The target was the molybdopterin synthase sulfur carrier subunit from Corynebacterium.

Target sequence: MRPITVRFFAAAADAAGTSETTLEIPENAQLAEALDLLEQRFPSLASIHPHCTVFINDAHTENQDLSDARTMDILPPFAGG

Starting nanobody, numbered sequentially along the chain: QVQLVESGGGLVQPGGSLRLSCAASGFTFRLYSMNWYRQVPGQGLEWVTSITKDGDITYADSVKGRFTVSRDNPKSTVSLQMNSLKPEDTGVYYCMAFTRDEHQDFHWGQGTQVTVSS

Structure prediction before any mutation:
């Protein structure tokens, strides 16, 4: 287990009740595992997290492997034009 | 206030080229990472490319070698040169600005339509 910094923006922060937390993840965690752990800790995220935009280390990632992740940012669902 | 305005979209034949531009105002552009996303008809939002405030560039595998992103901080613009366009590139392209370092702020543009069809 190792810590990563998770930040929540706008409606995601409202759902989490905070703008930032430290999440302990397995050393070789997958993105889905980390999101499940967040949802367990912040149950109110369950209604929005499948639609949120997620940044890892300040960038979008196509990689599900979080072995190098230090930060995660949870942005509210894309509203569109 | 804050605006991101995309332009340069249109209808183009397969194999053609387009250059998209995103003009930013109302925030300190140089402090933000800039991103391009697209929404393909019948599918969700897809990340295309990012260029960080430090100039580091990444591309989605589906566009690497065909698309080139650049930014012009004095003009507060980010551009996307799209070459060798395919029908699969059809969608609404959105410019997005993101920063963690100040107000944890992000902004989405209104989108510009790109249609690749014969």
């Amino acid at each position: 287990m190792r810590p990563i910094t998770v930040r929540f923006f706008a409606a995601a922060a409202d759902a989490a009740g905070t703008s930032e937390t430290t999440l302990e993840i397995p050393e070789n965690a997958q993105l889905a595992e980390a999101l499940d752990l967040l949802e367990q800790r912040f149950p109110s995220l369950a209604s929005i997290h499948p639609h949120c935009t997620v940044f890892i280390n300040d960038a979008h990632t196509e990689n599900q492997d979080l072995s190098d992740a230090r930060t995660m940012d949870i942005l509210p669902p894309f509203a569109g034009g | 206030q804050v605006q991101l305005v995309e332009s340069g979209g249109g209808l183009v034949q397969p194999g053609g080229s387009l250059r998209l531009s995103c003009a930013a105002s109302g925030f300190t552009f140089r402090l933000y990472s800039m991103n391009w996303y697209r929404q393909v008809p019948g599918q969700g939002l897809e990340w295309v490319t990012s260029i960080t405030k430090d100039g580091d560039i990444t591309y989605a595998d589906s566009v690497k070698g065909r698309f080139t992103v650049s930014r012009d901080n004095p003009k507060s613009t980010v551009s996307l040169q799209m070459n060798s366009l395919k029908p699969e590139d059809t969608g609404v392209y959105y410019c997005m600005a993101f920063t963690r370092d100040e107000h944890q702020d992000f902004h989405w543009g209104q989108g510009t339509q790109v249609t690749v069809s014969s």

Every structure and binding verdict here came from computation, not from experiment.

Design 1 introduced N35T+F98Y into the starting nanobody, the initial reference. Asn35 in CDR1 had rested against target Phe55, and Phe98 in CDR3 against target Phe9, Phe55, Asp73 and Leu75. Predicted binding was essentially unchanged, and the reference stayed. Tyr98 kept those neighbors, reached target Asp58 and hydrogen-bonded to Asp73, while Thr35 only grazed Phe55. A gain and a loss may have canceled.

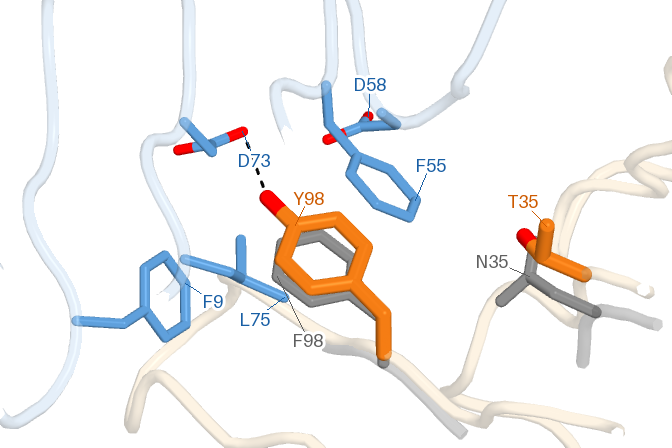
N35T+F98Y near target Phe9, Phe55, Asp58, Asp73 and Leu75, with old side chains gray, new ones orange and target residues blue. Each close-up shows one of several predicted models, with close polar atoms joined by dashes; only those that persist from model to model count as bonds in the text.

Design 2, F98P+D105E, replaced the same central phenylalanine and a CDR3 aspartate that only brushed target Phe9. The pair was predicted to weaken binding and was dropped. The nanobody could not be placed reliably. Proline lacks an aromatic ring and restricts the backbone, which may have disrupted the hydrophobic contact.

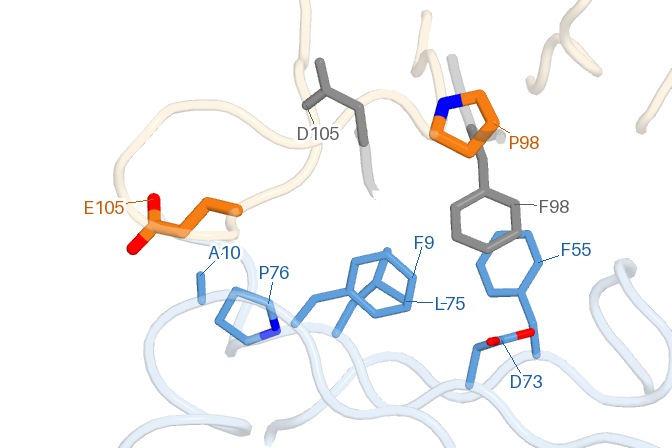
F98P+D105E laid onto the reference pose, near target Phe9, Phe55, Asp73 and Leu75.

Design 3 made R100T+E102P in CDR3. Arg100 had formed salt bridges with target Asp58 and Asp73 and touched Thr71, but also lay against the similarly charged Arg7. Glu102 had no stable partner. The design was superior by the score and became the reference. Thr100 still touched Arg7, as binder Gln104 now did, while Pro102 made no consistent contact. Relief of repulsion or a stiffer loop could have outweighed the lost salt bridges.

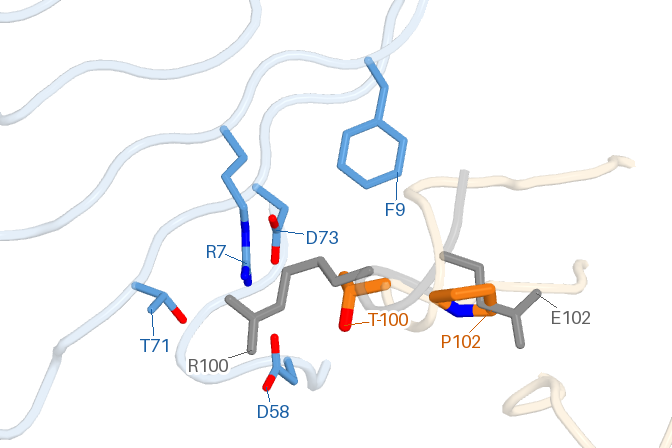
R100T+E102P near target Arg7, Asp58, Thr71 and Asp73.

Design 4 combined T52P+F106Y. Thr52 in CDR2 had no lasting contact, whereas Phe106 in CDR3 lay against target Phe9, Ala10, Leu75 and Pro76. The combination was inferior by the score and was set aside. It gave no dependable binding geometry, so contacts could not explain the loss or assign it to either mutation.

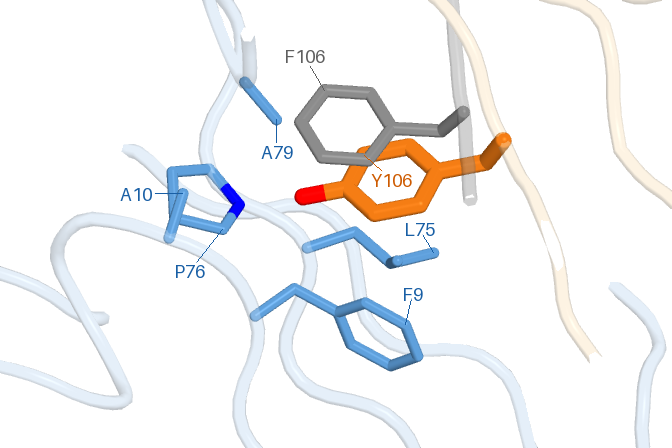
F106Y near target Phe9, Ala10, Leu75 and Pro76.

Design 5, T52P+F98K, again changed the uninvolved Thr52, together with Phe98, which then touched target Phe9, Phe55, Asp58, Asp73 and Leu75. It was predicted to strengthen binding and became the reference. Lys98 retained the hydrophobic neighbors and formed salt bridges to both aspartates, and Pro52 settled against target Asp58 and Ala59. The nanobody shifted: its Ser33 hydrogen-bonded to the Asp58 backbone, and its Tyr37 met target Phe78 as its Leu45 and Tyr94 moved away. Lysine probably suited this site because its hydrocarbon stem could cross a nonpolar patch and deliver a positive charge to the acidic edge.

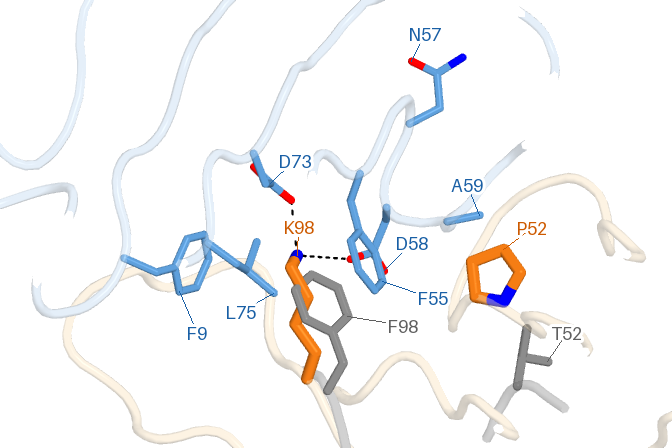
T52P+F98K near target Phe9, Phe55, Asp58, Ala59, Asp73 and Leu75.

Design 6 carried G55E+T100R+F106Y. Gly55 in CDR2 had no regular partner, Thr100 touched target Arg7 and Asp58, and Phe106 touched target Phe9, Leu75 and Pro76. The trio was predicted to be advantageous and was adopted as the reference. Binder Glu55 met target Asn57 and formed a salt bridge with Arg70, despite lying near the negative Asp58. The restored Arg100 took over the Asp58 salt bridge from Lys98 and hydrogen-bonded through its backbone to target Arg7. Tyr106 additionally reached target Phe78. Any of these could have helped, and the return of arginine suggested that its value depended on its surroundings.

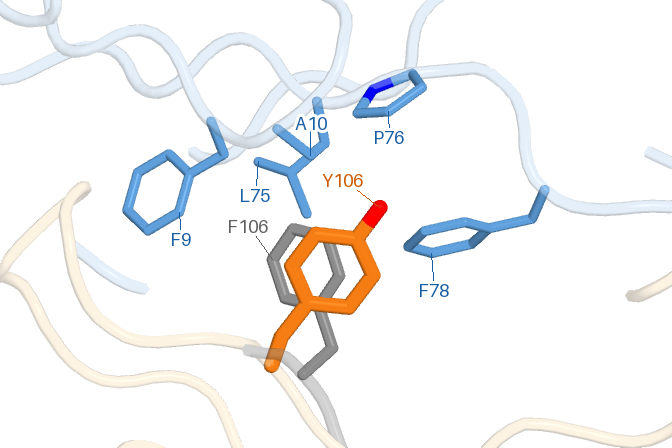
F106Y near target Phe9, Leu75, Pro76 and Phe78.

Design 7, S33R+H103Y, altered two hydrogen-bonding residues: Ser33 in CDR1 had engaged the backbone of target Asp58, and His103 in CDR3 had engaged target Ser19. It was predicted to be severely damaging and was discarded. No trustworthy complex emerged. Arginine may have been too bulky so near the target backbone, although losing the histidine could also have mattered.

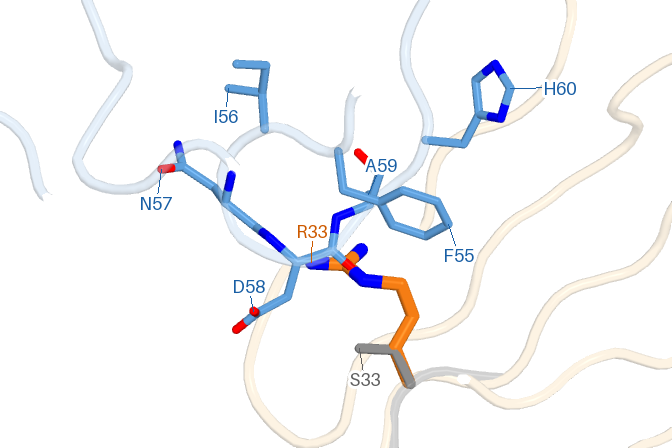
S33R laid onto the reference pose, near target Phe55, Asn57, Asp58 and Ala59.

Design 8 introduced P52G+R100W. Pro52 had leaned on target Asp58 and Ala59, and Arg100 had linked target Arg7 and Asp58. The result was far inferior by the score, leaving the reference in place, and its orientation on the target was uncertain. Glycine probably loosened CDR2 and removed contact surface, while tryptophan could not form a salt bridge.

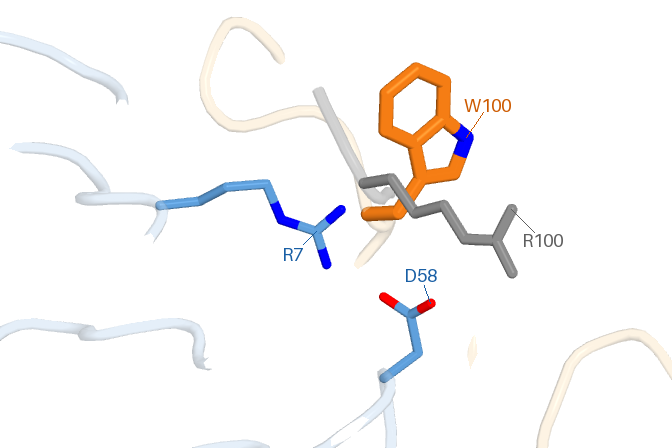
R100W near target Arg7 and Asp58.

Design 9 made D101S+Y106F in CDR3. Asp101 had only skimmed target Phe9, while Tyr106 touched target Phe9, Leu75, Pro76 and Phe78. The mutations were predicted to weaken binding and were not kept. Phe106 retained the same partners and Ser101 had no persistent one, so the contacts offered little explanation.

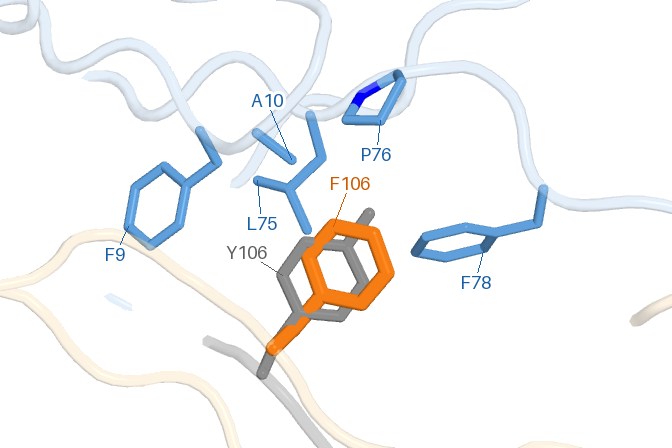
Y106F near target Phe9, Leu75, Pro76 and Phe78.

Design 10 was S50L+D101P. Ser50 in CDR2 had touched target Ala59 and hydrogen-bonded to the His60 backbone, whereas Asp101 was marginal to the interface. Binding was predicted to weaken sharply, and the reference was retained. The model found no convincing placement. Leucine would have added bulk while removing the bonding hydroxyl, and proline may have distorted CDR3.

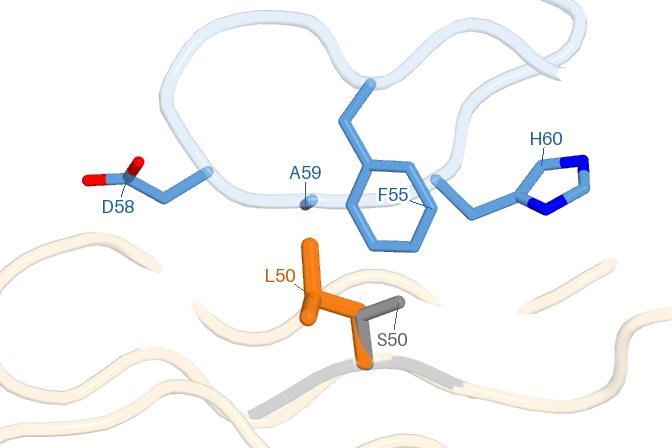
S50L laid onto the reference pose, near target Phe55, Asp58, Ala59 and His60.

Design 11 combined K98L+P102S. Lys98 had spanned target Phe9, Phe55 and Leu75 to pair with Asp73, and Pro102 by then rested against target Arg7, Phe9 and Ser19. The design was much inferior by the score and was rejected. Leu98 preserved the hydrophobic contacts but lost Asp73, and Ser102 no longer engaged the target. Nonpolar contact at binder position 98 seemed insufficient in this pose, though losing the proline may have contributed.

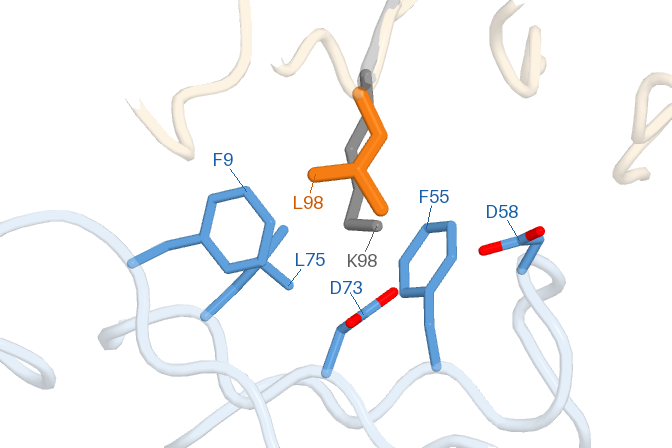
K98L near target Phe9, Phe55, Asp73 and Leu75.

Design 12, P52T+K98Y, replaced the proline beside target Asp58 and Ala59 and the lysine paired with target Asp73. It was predicted to be highly damaging and was abandoned, with no credible arrangement of the complex. Thr52 and Tyr98 had been tolerated together in design 1, so the nanobody had perhaps come to rely on the shifted pose that appeared with Pro52 and Lys98.

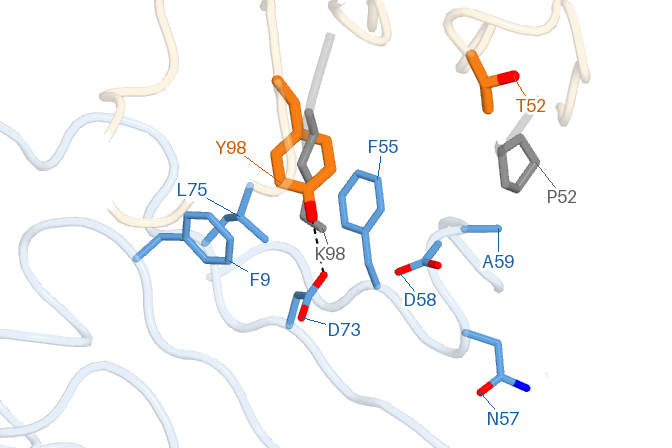
P52T+K98Y near target Phe9, Phe55, Asp58, Ala59 and Asp73.

Design 13 carried N35H+E55G+Y106F. Asn35 had touched target Phe55, binder Glu55 had contacted target Asn57 and Arg70, and Tyr106 had covered the patch from target Phe9 to Phe78. The score placed it far below the reference, which stayed. His35 still met Phe55, but Gly55 lost the Arg70 salt bridge, Phe106 lost Phe78, and Pro52 parted from target Ala59. A weaker hold by CDR2 plausibly accounted for part of the decline.

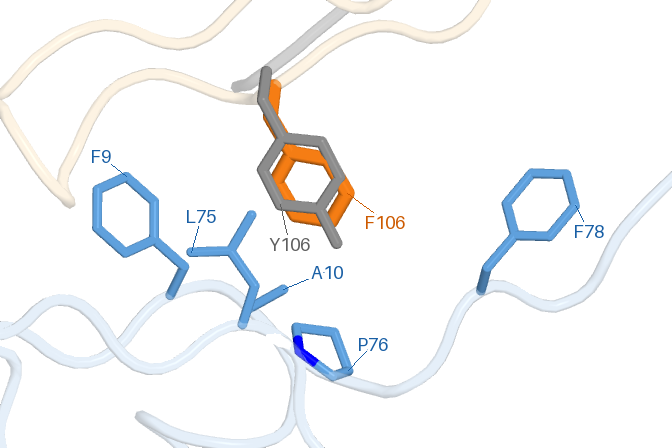
Y106F near target Phe9, Leu75, Pro76 and Phe78.

Design 14 made R100K+Y106L, changing the arginine between target Arg7 and Asp58 and the tyrosine against target Phe9, Leu75, Pro76 and Phe78. It was inferior by the score and was not carried forward. Lys100 kept the Asp58 salt bridge but lacked the backbone hydrogen bond to Arg7. Leu106 kept Phe9 and Leu75 and reached target Ala79, but lost Pro76 and Phe78. Preserving charge and hydrophobicity was apparently not enough without the original shapes.

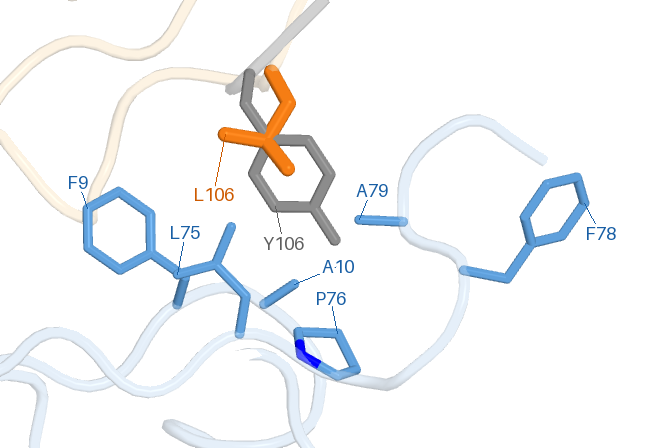
Y106L near target Phe9, Leu75, Pro76, Phe78 and Ala79.

Design 15 introduced K98F+P102E. Lys98 had supplied the salt bridge to target Asp73, and Pro102 had touched target Arg7, Phe9 and Ser19. These reversions were predicted to weaken binding greatly and were discarded. The docking position was unresolved. Both residues had served in the starting nanobody, but here they probably removed a charge pair and a loop shape on which the newer pose depended.

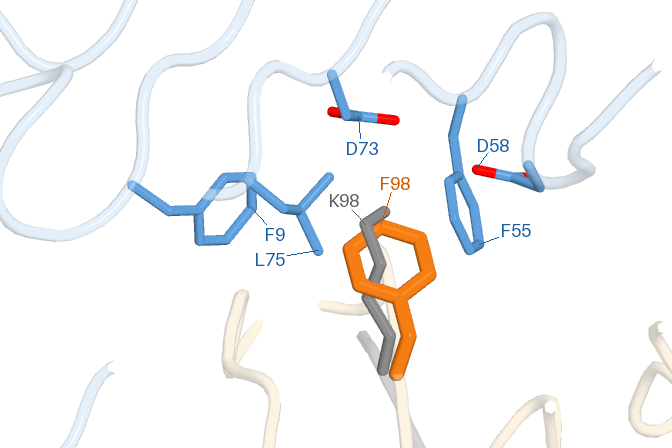
K98F near target Phe9, Phe55, Asp73 and Leu75.

Design 16 made R30E+S33T in CDR1. Arg30 had no sustained target contact, and Ser33 hydrogen-bonded to the backbone of target Asp58. The pair was predicted to strengthen binding and became the reference. Thr33 kept that bond, and Glu30 remained off the interface. Binder Lys98 was no longer close to the positive target Arg7, while binder Met96 left target Phe55. Reduced repulsion or a steadier CDR1 may have helped, but the contacts gave no clear reason.

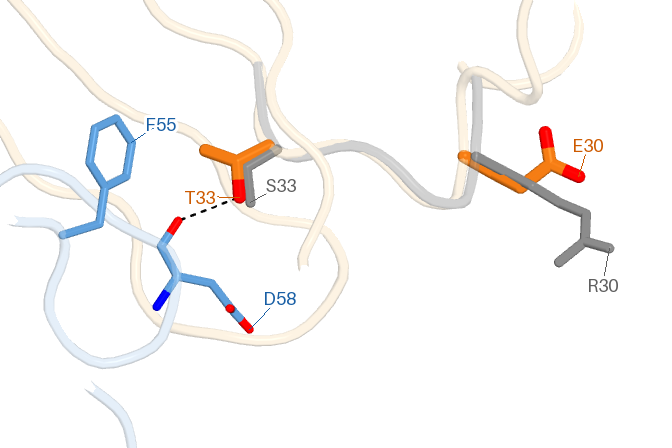
R30E+S33T near target Phe55 and Asp58.

Design 17, T33I+S50N, replaced the residues that hydrogen-bonded to the backbones of target Asp58 and His60, respectively. It was far inferior by the score, and the reference stood. Ile33 touched Asp58 without bonding, and Asn50 bonded to the Asp58 backbone instead of His60. Framework Tyr37 also lost its hydrogen bond to His60 and its contact with target Phe78. New hydrophobic contacts elsewhere apparently could not make up for releasing His60.

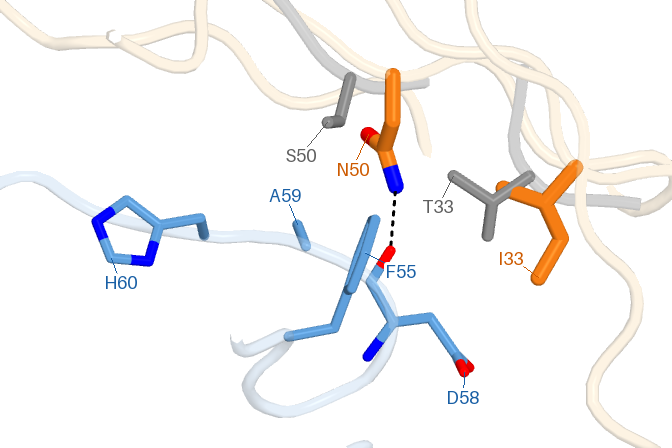
T33I+S50N near target Phe55, Asp58, Ala59 and His60.

Design 16 was the best overall, far superior to the start by the score and with a confidently modelled interface. It carried R30E+S33T+T52P+G55E+F98K+E102P+F106Y.

Final sequence: QVQLVESGGGLVQPGGSLRLSCAASGFTFELYTMNWYRQVPGQGLEWVTSIPKDEDITYADSVKGRFTVSRDNPKSTVSLQMNSLKPEDTGVYYCMAKTRDPHQDYHWGQGTQVTVSS

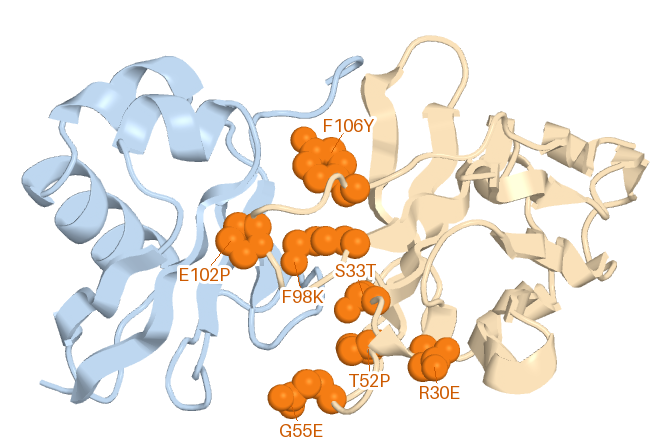
The whole final complex, with the target pale blue, the binder pale orange and side chains that differ from the start as orange spheres.

The predictions favored covering the target's hydrophobic surface while pairing with the charges around it. Binder Lys98 did both, crossing target Phe9, Phe55 and Leu75 to reach Asp73. Tyrosine was preferred at binder position 106, against target Phe9, Leu75 and Phe78, and framework Tyr37, Leu45 and Trp108 also surrounded Phe78. Arginine suited binder position 100 in the final pose, pairing with target Asp58, and glutamate suited binder position 55, pairing with target Arg70.

Along the target loop from Asp58 to Glu62, the predictions favored small hydroxyl-bearing side chains at binder positions 33 and 50 for backbone hydrogen bonds, supported by binder Tyr37, Trp47 and Thr58. Prolines at binder positions 52 and 102 added contact and probably rigidity. They disfavored bulky or nonpolar replacements at 33 and 50, removal of those prolines, and uncharged residues at 98 once the pose had shifted. Because mutations always came in combination, these preferences were inferences about this particular pose rather than isolated effects.